Scientist: How does a binder grip a site where oily side chains lie among acids, bases and exposed backbone? That is the problem posed by this HEPN domain-containing protein from Thermococcus.

The target sequence is: MEAELVEKVLAYIRRGDYYLEERRFDMAYNAYMDALYTIGAYLVYLDTGLLMSAREMVGILKSRHPEVYGVVSRYAGIASFDEESVGSLGEEIKRLRDSLLSRKGER

The starting minibinder is: SLEEEVKKELEKLKKVLLKIAKGLSEEEQAEVEEKVEVLEDVVNVVVEMGKEKKVIKRIKKAIKKLEEHPEEFDIDEAIKDVHSQ

The two are predicted to dock like this:
Amino acid sequence: MEAELVEKVLAYIRRGDYYLEERRFDMAYNAYMDALYTIGAYLVYLDTGLLMSAREMVGILKSRHPEVYGVVSRYAGIASFDEESVGSLGEEIKRLRDSLLSRKGER
Amino acid sequence: SLEEEVKKELEKLKKVLLKIAKGLSEEEQAEVEEKVEVLEDVVNVVVEMGKEKKVIKRIKKAIKKLEEHPEEFDIDEAIKDVHSQ
């Protein structure tokens, strides 16, 4: 389960990067948000042993992973997708990915 | 209200668990305290999803298990049970 979630995170980020390079910002946004929710699901799974829906996990992210919750809050409600906002989201996602990989299962 | 009953039963379970934890090593006590916080967060998720009656039943089940067979109590299983349908 853990390895599958990490693999999904990496795949969604790669897809987001591809769409960002192609200047397809709505598609990049969707891929990056999928990566973000997968990072959240991974962390909540480590806390609880449970796979939660996005709706269920938000409360736990708020209390236990405020850094992830903060990115969700900032980006989930944006109405327009441009290079600056979607690029910034991608950078936040990659920072969270790196933090996640360095803490669990890595030396 | 159902939310008040959830809070009452949850506090009862938390008090028993934290009292037991005081009898453990410092490291073991910290682990129990962390798991109690996780349990509380999961209970709150279930309450927010509108399933108070089920979570009350599962908290009472955990309390009964702890009273009758404390050596068999597993907080990780209780966390999963509280969330389960």

Colleague: It has to cover the nonpolar surface while leaving the polar groups with partners. All the structures and binding effects here come from computation, not experiment. On the target, a loop from Gly49 to Ser53 joins two helices. The binder's helix 2 sets Val38 and Val42 against target Thr48, Val45 against Glu56 and Ile60, and Met49 against Arg55 and Glu56. Its Glu34 pairs with target Arg64, and its Asp41 hydrogen-bonds to Ser63. From binder helix 4, Lys80 and His83 rest on the loop.

Scientist: The first trial is V38S/D41V, both in helix 2. What happens?

Colleague: It is expected to hurt badly. Binder Val38 covers target Thr48 and binder Asp41 bonds to Ser63, but the variant cannot be placed reliably. One edit removes nonpolar surface and the other a hydrogen-bonding group, so either could be responsible. The start remains the reference, meaning the best design so far.

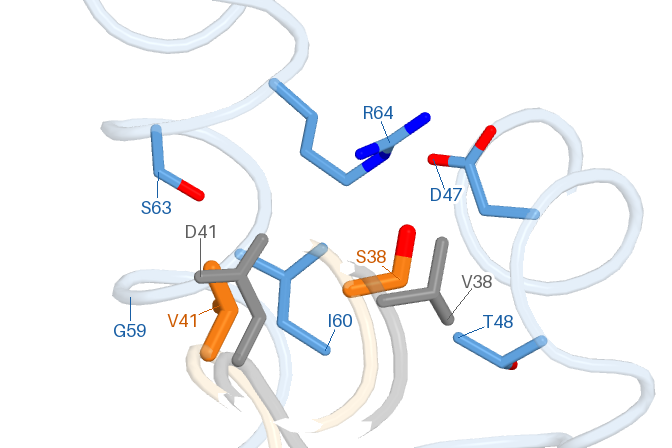
V38S/D41V laid onto the earlier pose, with old side chains gray, new ones orange, and target residues, including Thr48, Ser63 and Arg64, blue. Only one of the repeated predictions is pictured each time, with dashes for its possible hydrogen bonds; some don't hold up in repeat predictions, and the text doesn't count them.

Scientist: What about I79L, in helix 4?

Colleague: Predicted affinity is essentially unchanged. Either isomer only grazes target Thr48 and Leu50. The salt bridge from binder Glu34 to target Arg64 disappears without evident cost, and the reference keeps Ile79.

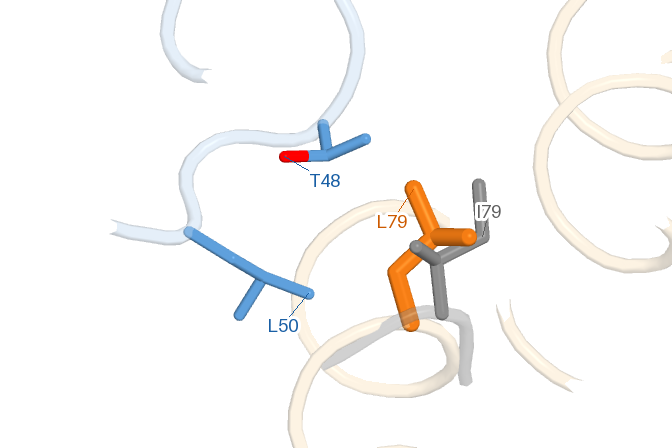
I79L beside target Thr48 and Leu50.

Scientist: And E37K/H83Y, across helices 2 and 4?

Colleague: That pair outperforms the reference in silico and replaces it. Binder Tyr83 keeps histidine's contacts with target Leu50 and Met52 and its hydrogen bond to Glu56, and also lies against Glu56. Binder Glu37 brushes target Arg64, whereas Lys37 has no lasting partner. Elsewhere, binder Asp41 gains contact with target Ile60, and binder Val45 with Met52. The larger ring may fit better, but the two edits share the credit.

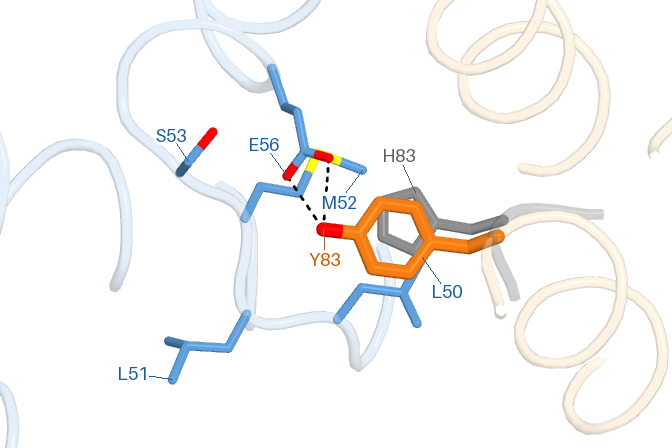
H83Y with target Leu50, Met52 and Glu56.

Scientist: How does D41L/V42S, in helix 2, fare?

Colleague: It is expected to reduce affinity sharply, so the reference stands. There, binder Asp41 touches target Ile60 and pairs with Arg64, while binder Val42 covers Thr48 and Leu50. The variant has no dependable placement. Removing the charge, the nonpolar cover or both could explain that.

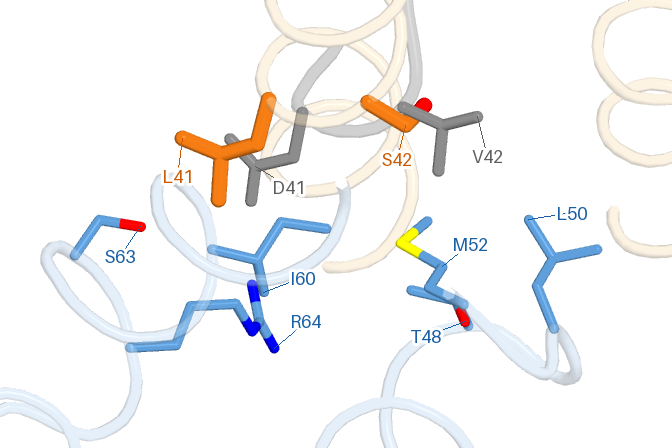
D41L/V42S laid onto the earlier pose, near target Thr48, Leu50, Ile60 and Arg64.

Scientist: What does M49E/Y83F do, in helices 2 and 4?

Colleague: It underperforms by a wide margin in silico and is dropped. Binder Met49 and Tyr83 both lie against target Glu56, and the variant's binding geometry is uncertain. Glutamate could repel that acid, and phenylalanine lacks the hydroxyl to bond with it, but this trial cannot separate those effects.

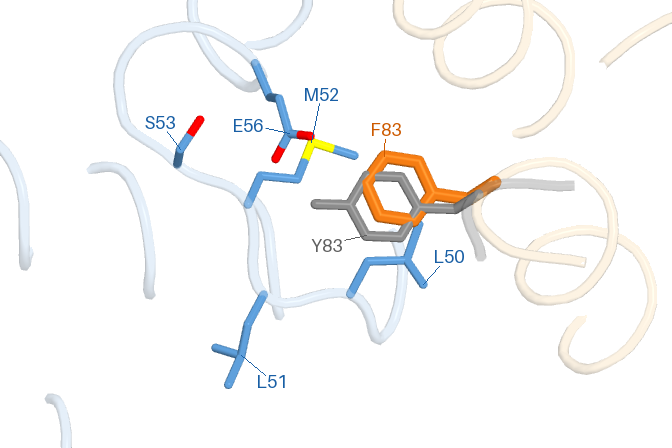
Y83F with target Leu50, Met52 and Glu56.

Scientist: Next is V46L, in helix 2.

Colleague: This edit is expected to help, and it joins the reference. Binder Val46 has no steady partner, and Leu46 only skims target Glu56. Around it, binder Lys51 gains a salt bridge to Glu56, Asp41 shifts its packing from target Ile60 to Arg64, Val45 trades target Met52 for Gly59, and Val42 leaves target Thr48. Leucine may act by adjusting how the helices sit, since its own contact explains little.

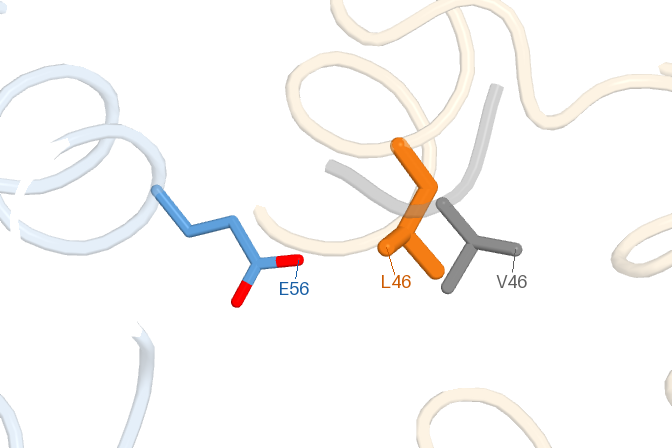
V46L beside target Glu56.

Scientist: What follows from K51N, in helix 3?

Colleague: It ties with the reference in silico. Binder Lys51 pairs with target Glu56 and Asn51 has no regular contact, which suggests the bridge adds little. Exposed charges often interact nearly as well with water as with each other. Lys51 stays.

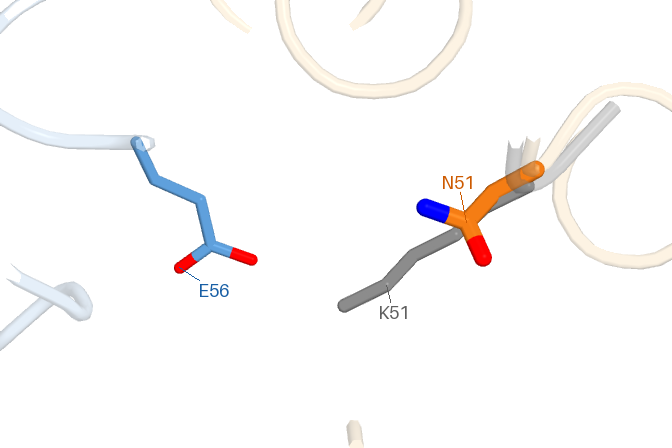
K51N beside target Glu56.

Scientist: And D76F, in helix 4?

Colleague: It is expected to enhance affinity and is carried forward. Binder Asp76 makes no sustained contact, while Phe76 lies on target Thr48 and Gly49. Glycine has no side chain, so it plausibly leaves room for a flat ring against the backbone. Binder Lys35 also gains a hydrogen bond to the backbone of target Leu46, and binder Val38 adds contacts with Asp47 and Arg64, although binder Val42 leaves Leu50.

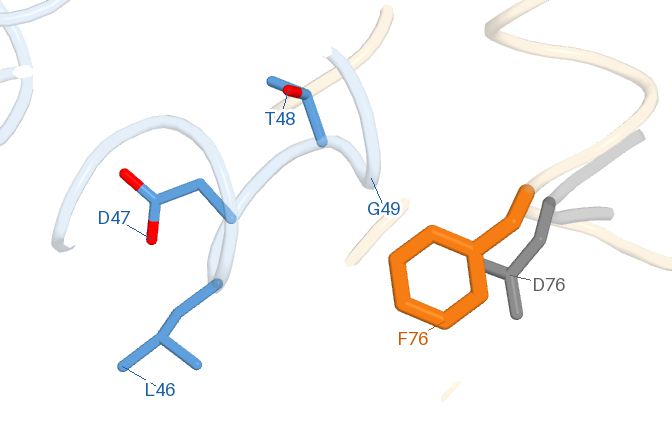
D76F with target Leu46, Asp47, Thr48 and Gly49.

Scientist: How about D41L/F76D, in helices 2 and 4?

Colleague: The combination is expected to hurt greatly and is not kept. The binder shifts position. Its residue 41 exchanges target Ser63 and Arg64 for Tyr37, and its residue 76 leaves Thr48 and Gly49 to touch and hydrogen-bond with target Asn30. Binder Lys35 loses its backbone bonds too. The new contacts apparently cannot make up for the old arrangement.

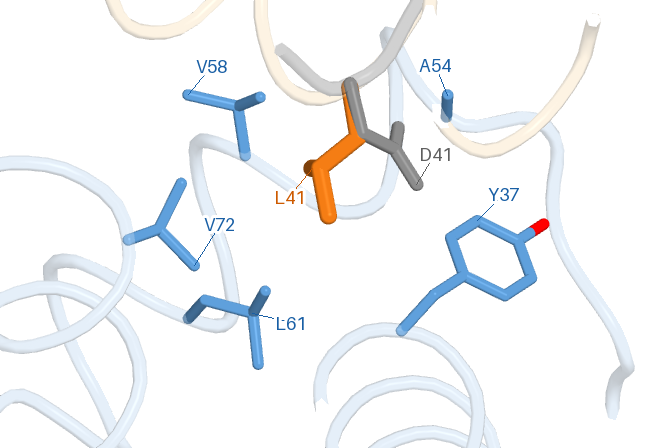
D41L with the old binder laid onto the new pose, near target Tyr37, Val58 and Leu61.

Scientist: What is the result for M49H/Y83F?

Colleague: It underperforms in silico, leaving the reference in place. Binder His49 touches target Arg55 and Glu56 as methionine does. Binder Phe83 preserves tyrosine's packing but loses the hydrogen bond to Glu56, a possible cause, though histidine may contribute. The setback is milder than with M49E/Y83F, hinting that an acid at 49 is especially unfavorable, although the references differ.

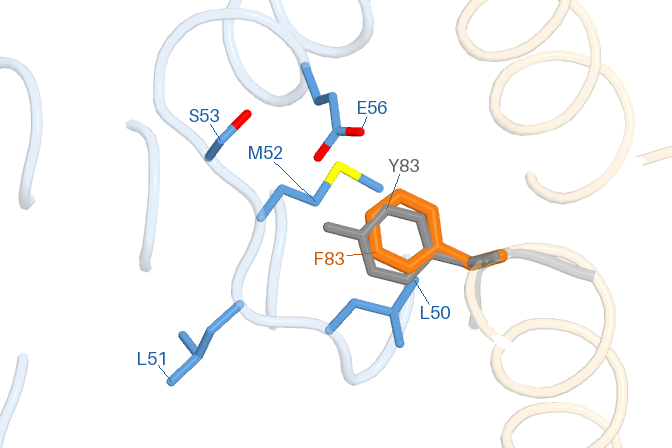
Y83F near target Leu50, Met52 and Glu56.

Scientist: And S25P, in a binder loop?

Colleague: No real change in affinity is expected. Proline restricts the backbone, but neither residue engages the target here, and the reference retains Ser25.

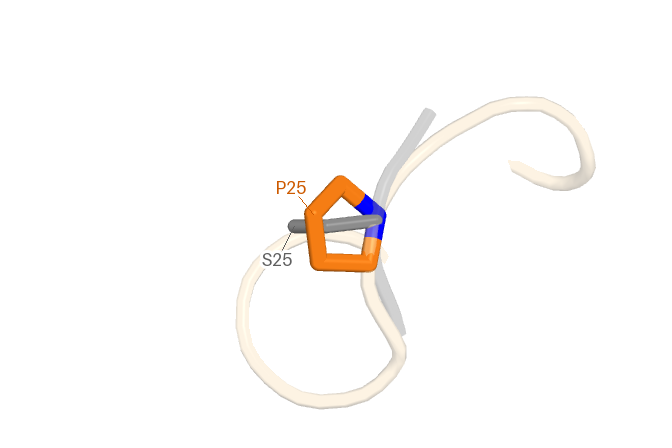
S25P, with no target residue close enough to draw.

Scientist: What happens with Y83S, in helix 4?

Colleague: That is expected to reduce affinity, so Tyr83 stays. Serine scarcely reaches target Leu50 and Met52, and it loses tyrosine's packing and hydrogen bond with Glu56. Binder Ile79 picks up target Thr48 as binder Val38 lets go of it. A hydroxyl seems insufficient without the ring that covers the loop and carries it toward the acid.

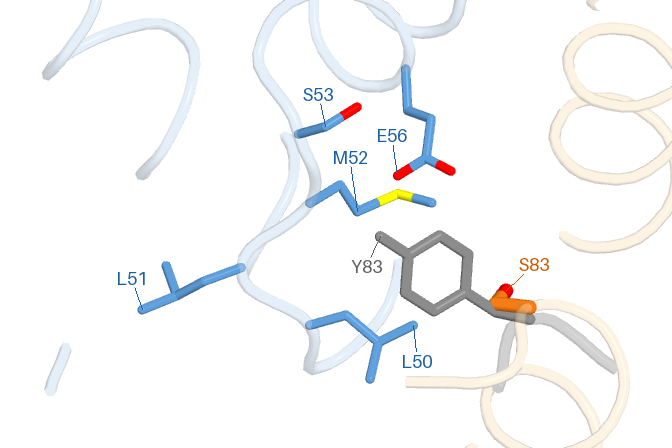
Y83S with target Leu50, Met52 and Glu56.

Scientist: How does V38K, in helix 2, compare?

Colleague: It falls far short, underperforming the reference in silico, and is set aside. Binder Val38 nestles among target Asp47, Thr48 and Arg64, while the lysine variant finds no convincing position. A long, charged side chain probably fits that space poorly, particularly beside arginine.

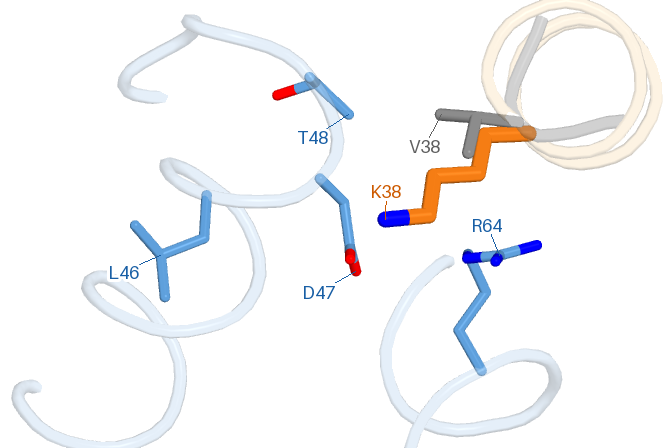
V38K laid onto the earlier pose, near target Asp47, Thr48 and Arg64.

Scientist: And V38T at the same position?

Colleague: This is also expected to hurt severely, and Val38 stays. No trustworthy arrangement replaces valine's contacts with target Asp47, Thr48 and Arg64. Threonine has nearly the same shape, with a hydroxyl in place of a methyl, so the likely lesson is that this spot needs a nonpolar surface.

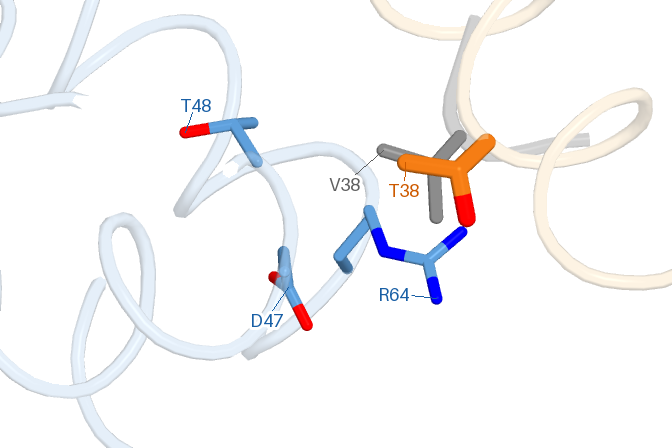
V38T with target Asp47, Thr48 and Arg64.

Scientist: What about V38Y/D41Y, a helical turn apart?

Colleague: The pair is expected to reduce affinity steeply and is not adopted. In the reference, both binder residues lie against target Arg64, and Asp41 also bonds to it and to Ser63. The variant's placement is unresolved. Two bulky rings may crowd the site, and the charge that pairs with Arg64 is gone.

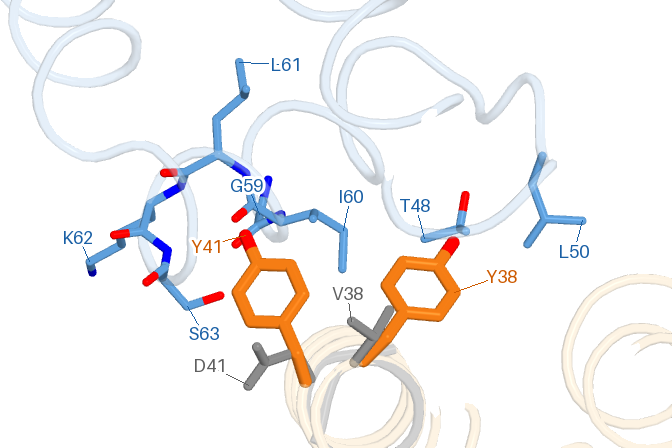
V38Y/D41Y laid onto the earlier pose, near target Thr48, Ile60 and Ser63.

Scientist: Next is K35E, in helix 2.

Colleague: In silico it underperforms heavily, so the reference holds. Binder Lys35 hydrogen-bonds to the backbone of target Leu46 and Asp47, at the end of a helix, where carbonyl oxygens tend to be exposed. Glutamate cannot donate those bonds and may be repelled, which could explain why the variant has no well-defined pose.

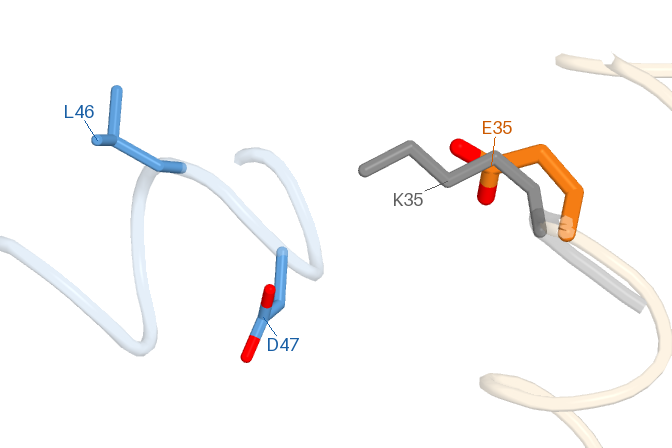
K35E beside target Leu46 and Asp47.

Scientist: What does D41Q/V45K do, further along that helix?

Colleague: It is expected to hurt a great deal, and neither edit is kept. Binder Asp41 engages target Ser63 and Arg64, and binder Val45 sits against Glu56, Gly59 and Ile60. The variant cannot be positioned with confidence. Glutamine gives up the negative charge and lysine puts a positive one on a largely nonpolar patch, so either may be at fault.

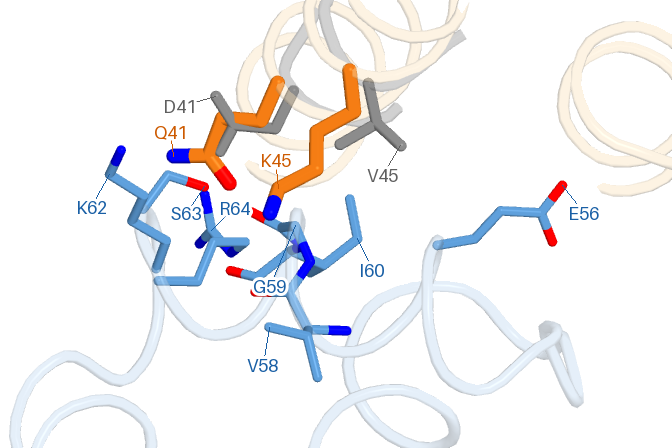
D41Q/V45K laid onto the earlier pose, near target Glu56, Gly59, Ile60, Ser63 and Arg64.

Scientist: And M49K, in helix 2?

Colleague: The edit is expected to reduce affinity, and Met49 stays. Binder Lys49 still touches target Glu56 and adds a salt bridge to it, but loses methionine's contact with Arg55. With opposite charges side by side on the target, a neutral chain may suit both, whereas either charge risks repelling one.

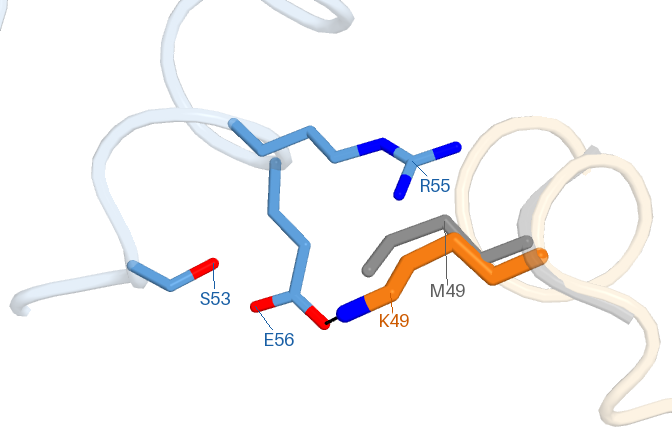
M49K with target Ser53, Arg55 and Glu56.

Scientist: How does K35W fare, in the same helix?

Colleague: It strongly underperforms in silico and is not retained. Binder Trp35 rests on target Asp47 and Thr48 in place of lysine's backbone bonds. Binder Val42 regains target Leu50, but Val38 and Asp41 stop packing against target Arg64, and Asp41 loses its bond to Ser63. The ring seems a poor substitute for those polar contacts and may unsettle its neighbors.

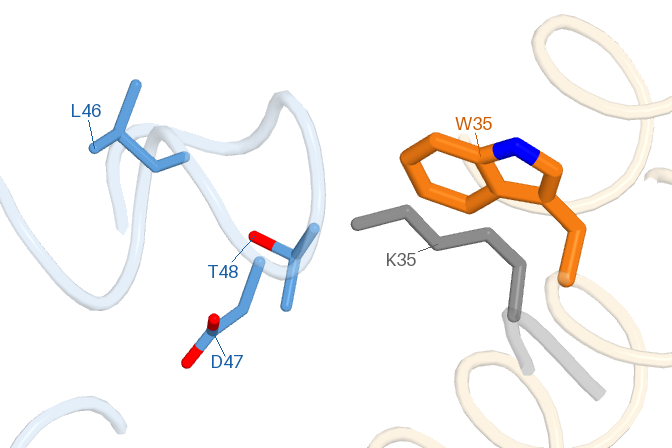
K35W with target Leu46, Asp47 and Thr48.

Scientist: Which design ranks highest overall?

Colleague: The one carrying E37K/V46L/D76F/H83Y, which far outperforms the start in silico and has a confidently predicted interface.

Its sequence is: SLEEEVKKELEKLKKVLLKIAKGLSEEEQAEVEEKVKVLEDVVNVLVEMGKEKKVIKRIKKAIKKLEEHPEEFDIFEAIKDVYSQ

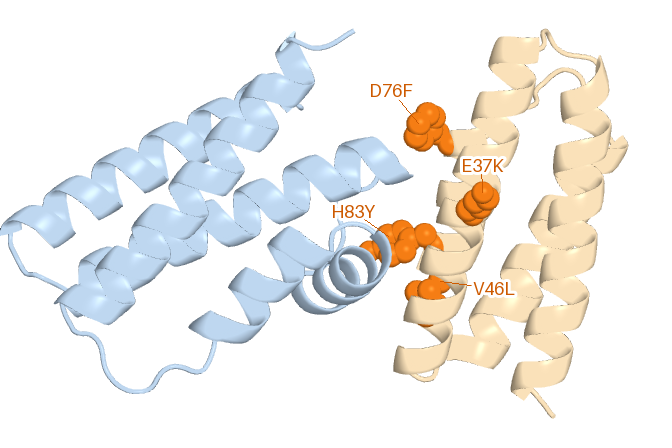
The whole final complex, with the target pale blue, the binder pale orange, and side chains that differ from the start as orange spheres.

Scientist: So what does this target want from a binder?

Colleague: Along binder helix 2, the predictions favor a hydrogen-bond donor, Lys35, for the backbone of target Leu46 and Asp47, and a compact nonpolar Val38 against Thr48. They favor a neutral, flexible Met49 across target Arg55 and Glu56. An acid at binder position 41 for target Ser63 and Arg64, and a small hydrophobe at 45 for Gly59 and Ile60, also look suitable, though those positions change only in paired edits. Leucine is preferred to valine at 46, perhaps indirectly.

On binder helix 4, they favor aromatic rings over the target's loop: Phe76 on Thr48 and Gly49, and Tyr83 on Leu50 and Met52 with its hydroxyl reaching Glu56. Binder Lys80 also touches Leu50, but its importance is untested, and the edits at 25, 51 and 79 make little difference.

The predictions argue against polar residues at binder position 38, an acid or bulky ring at 35, a charge at 49, a short side chain at 83, and probably losing the acid at 41. A new contact has to be weighed against the ones it displaces.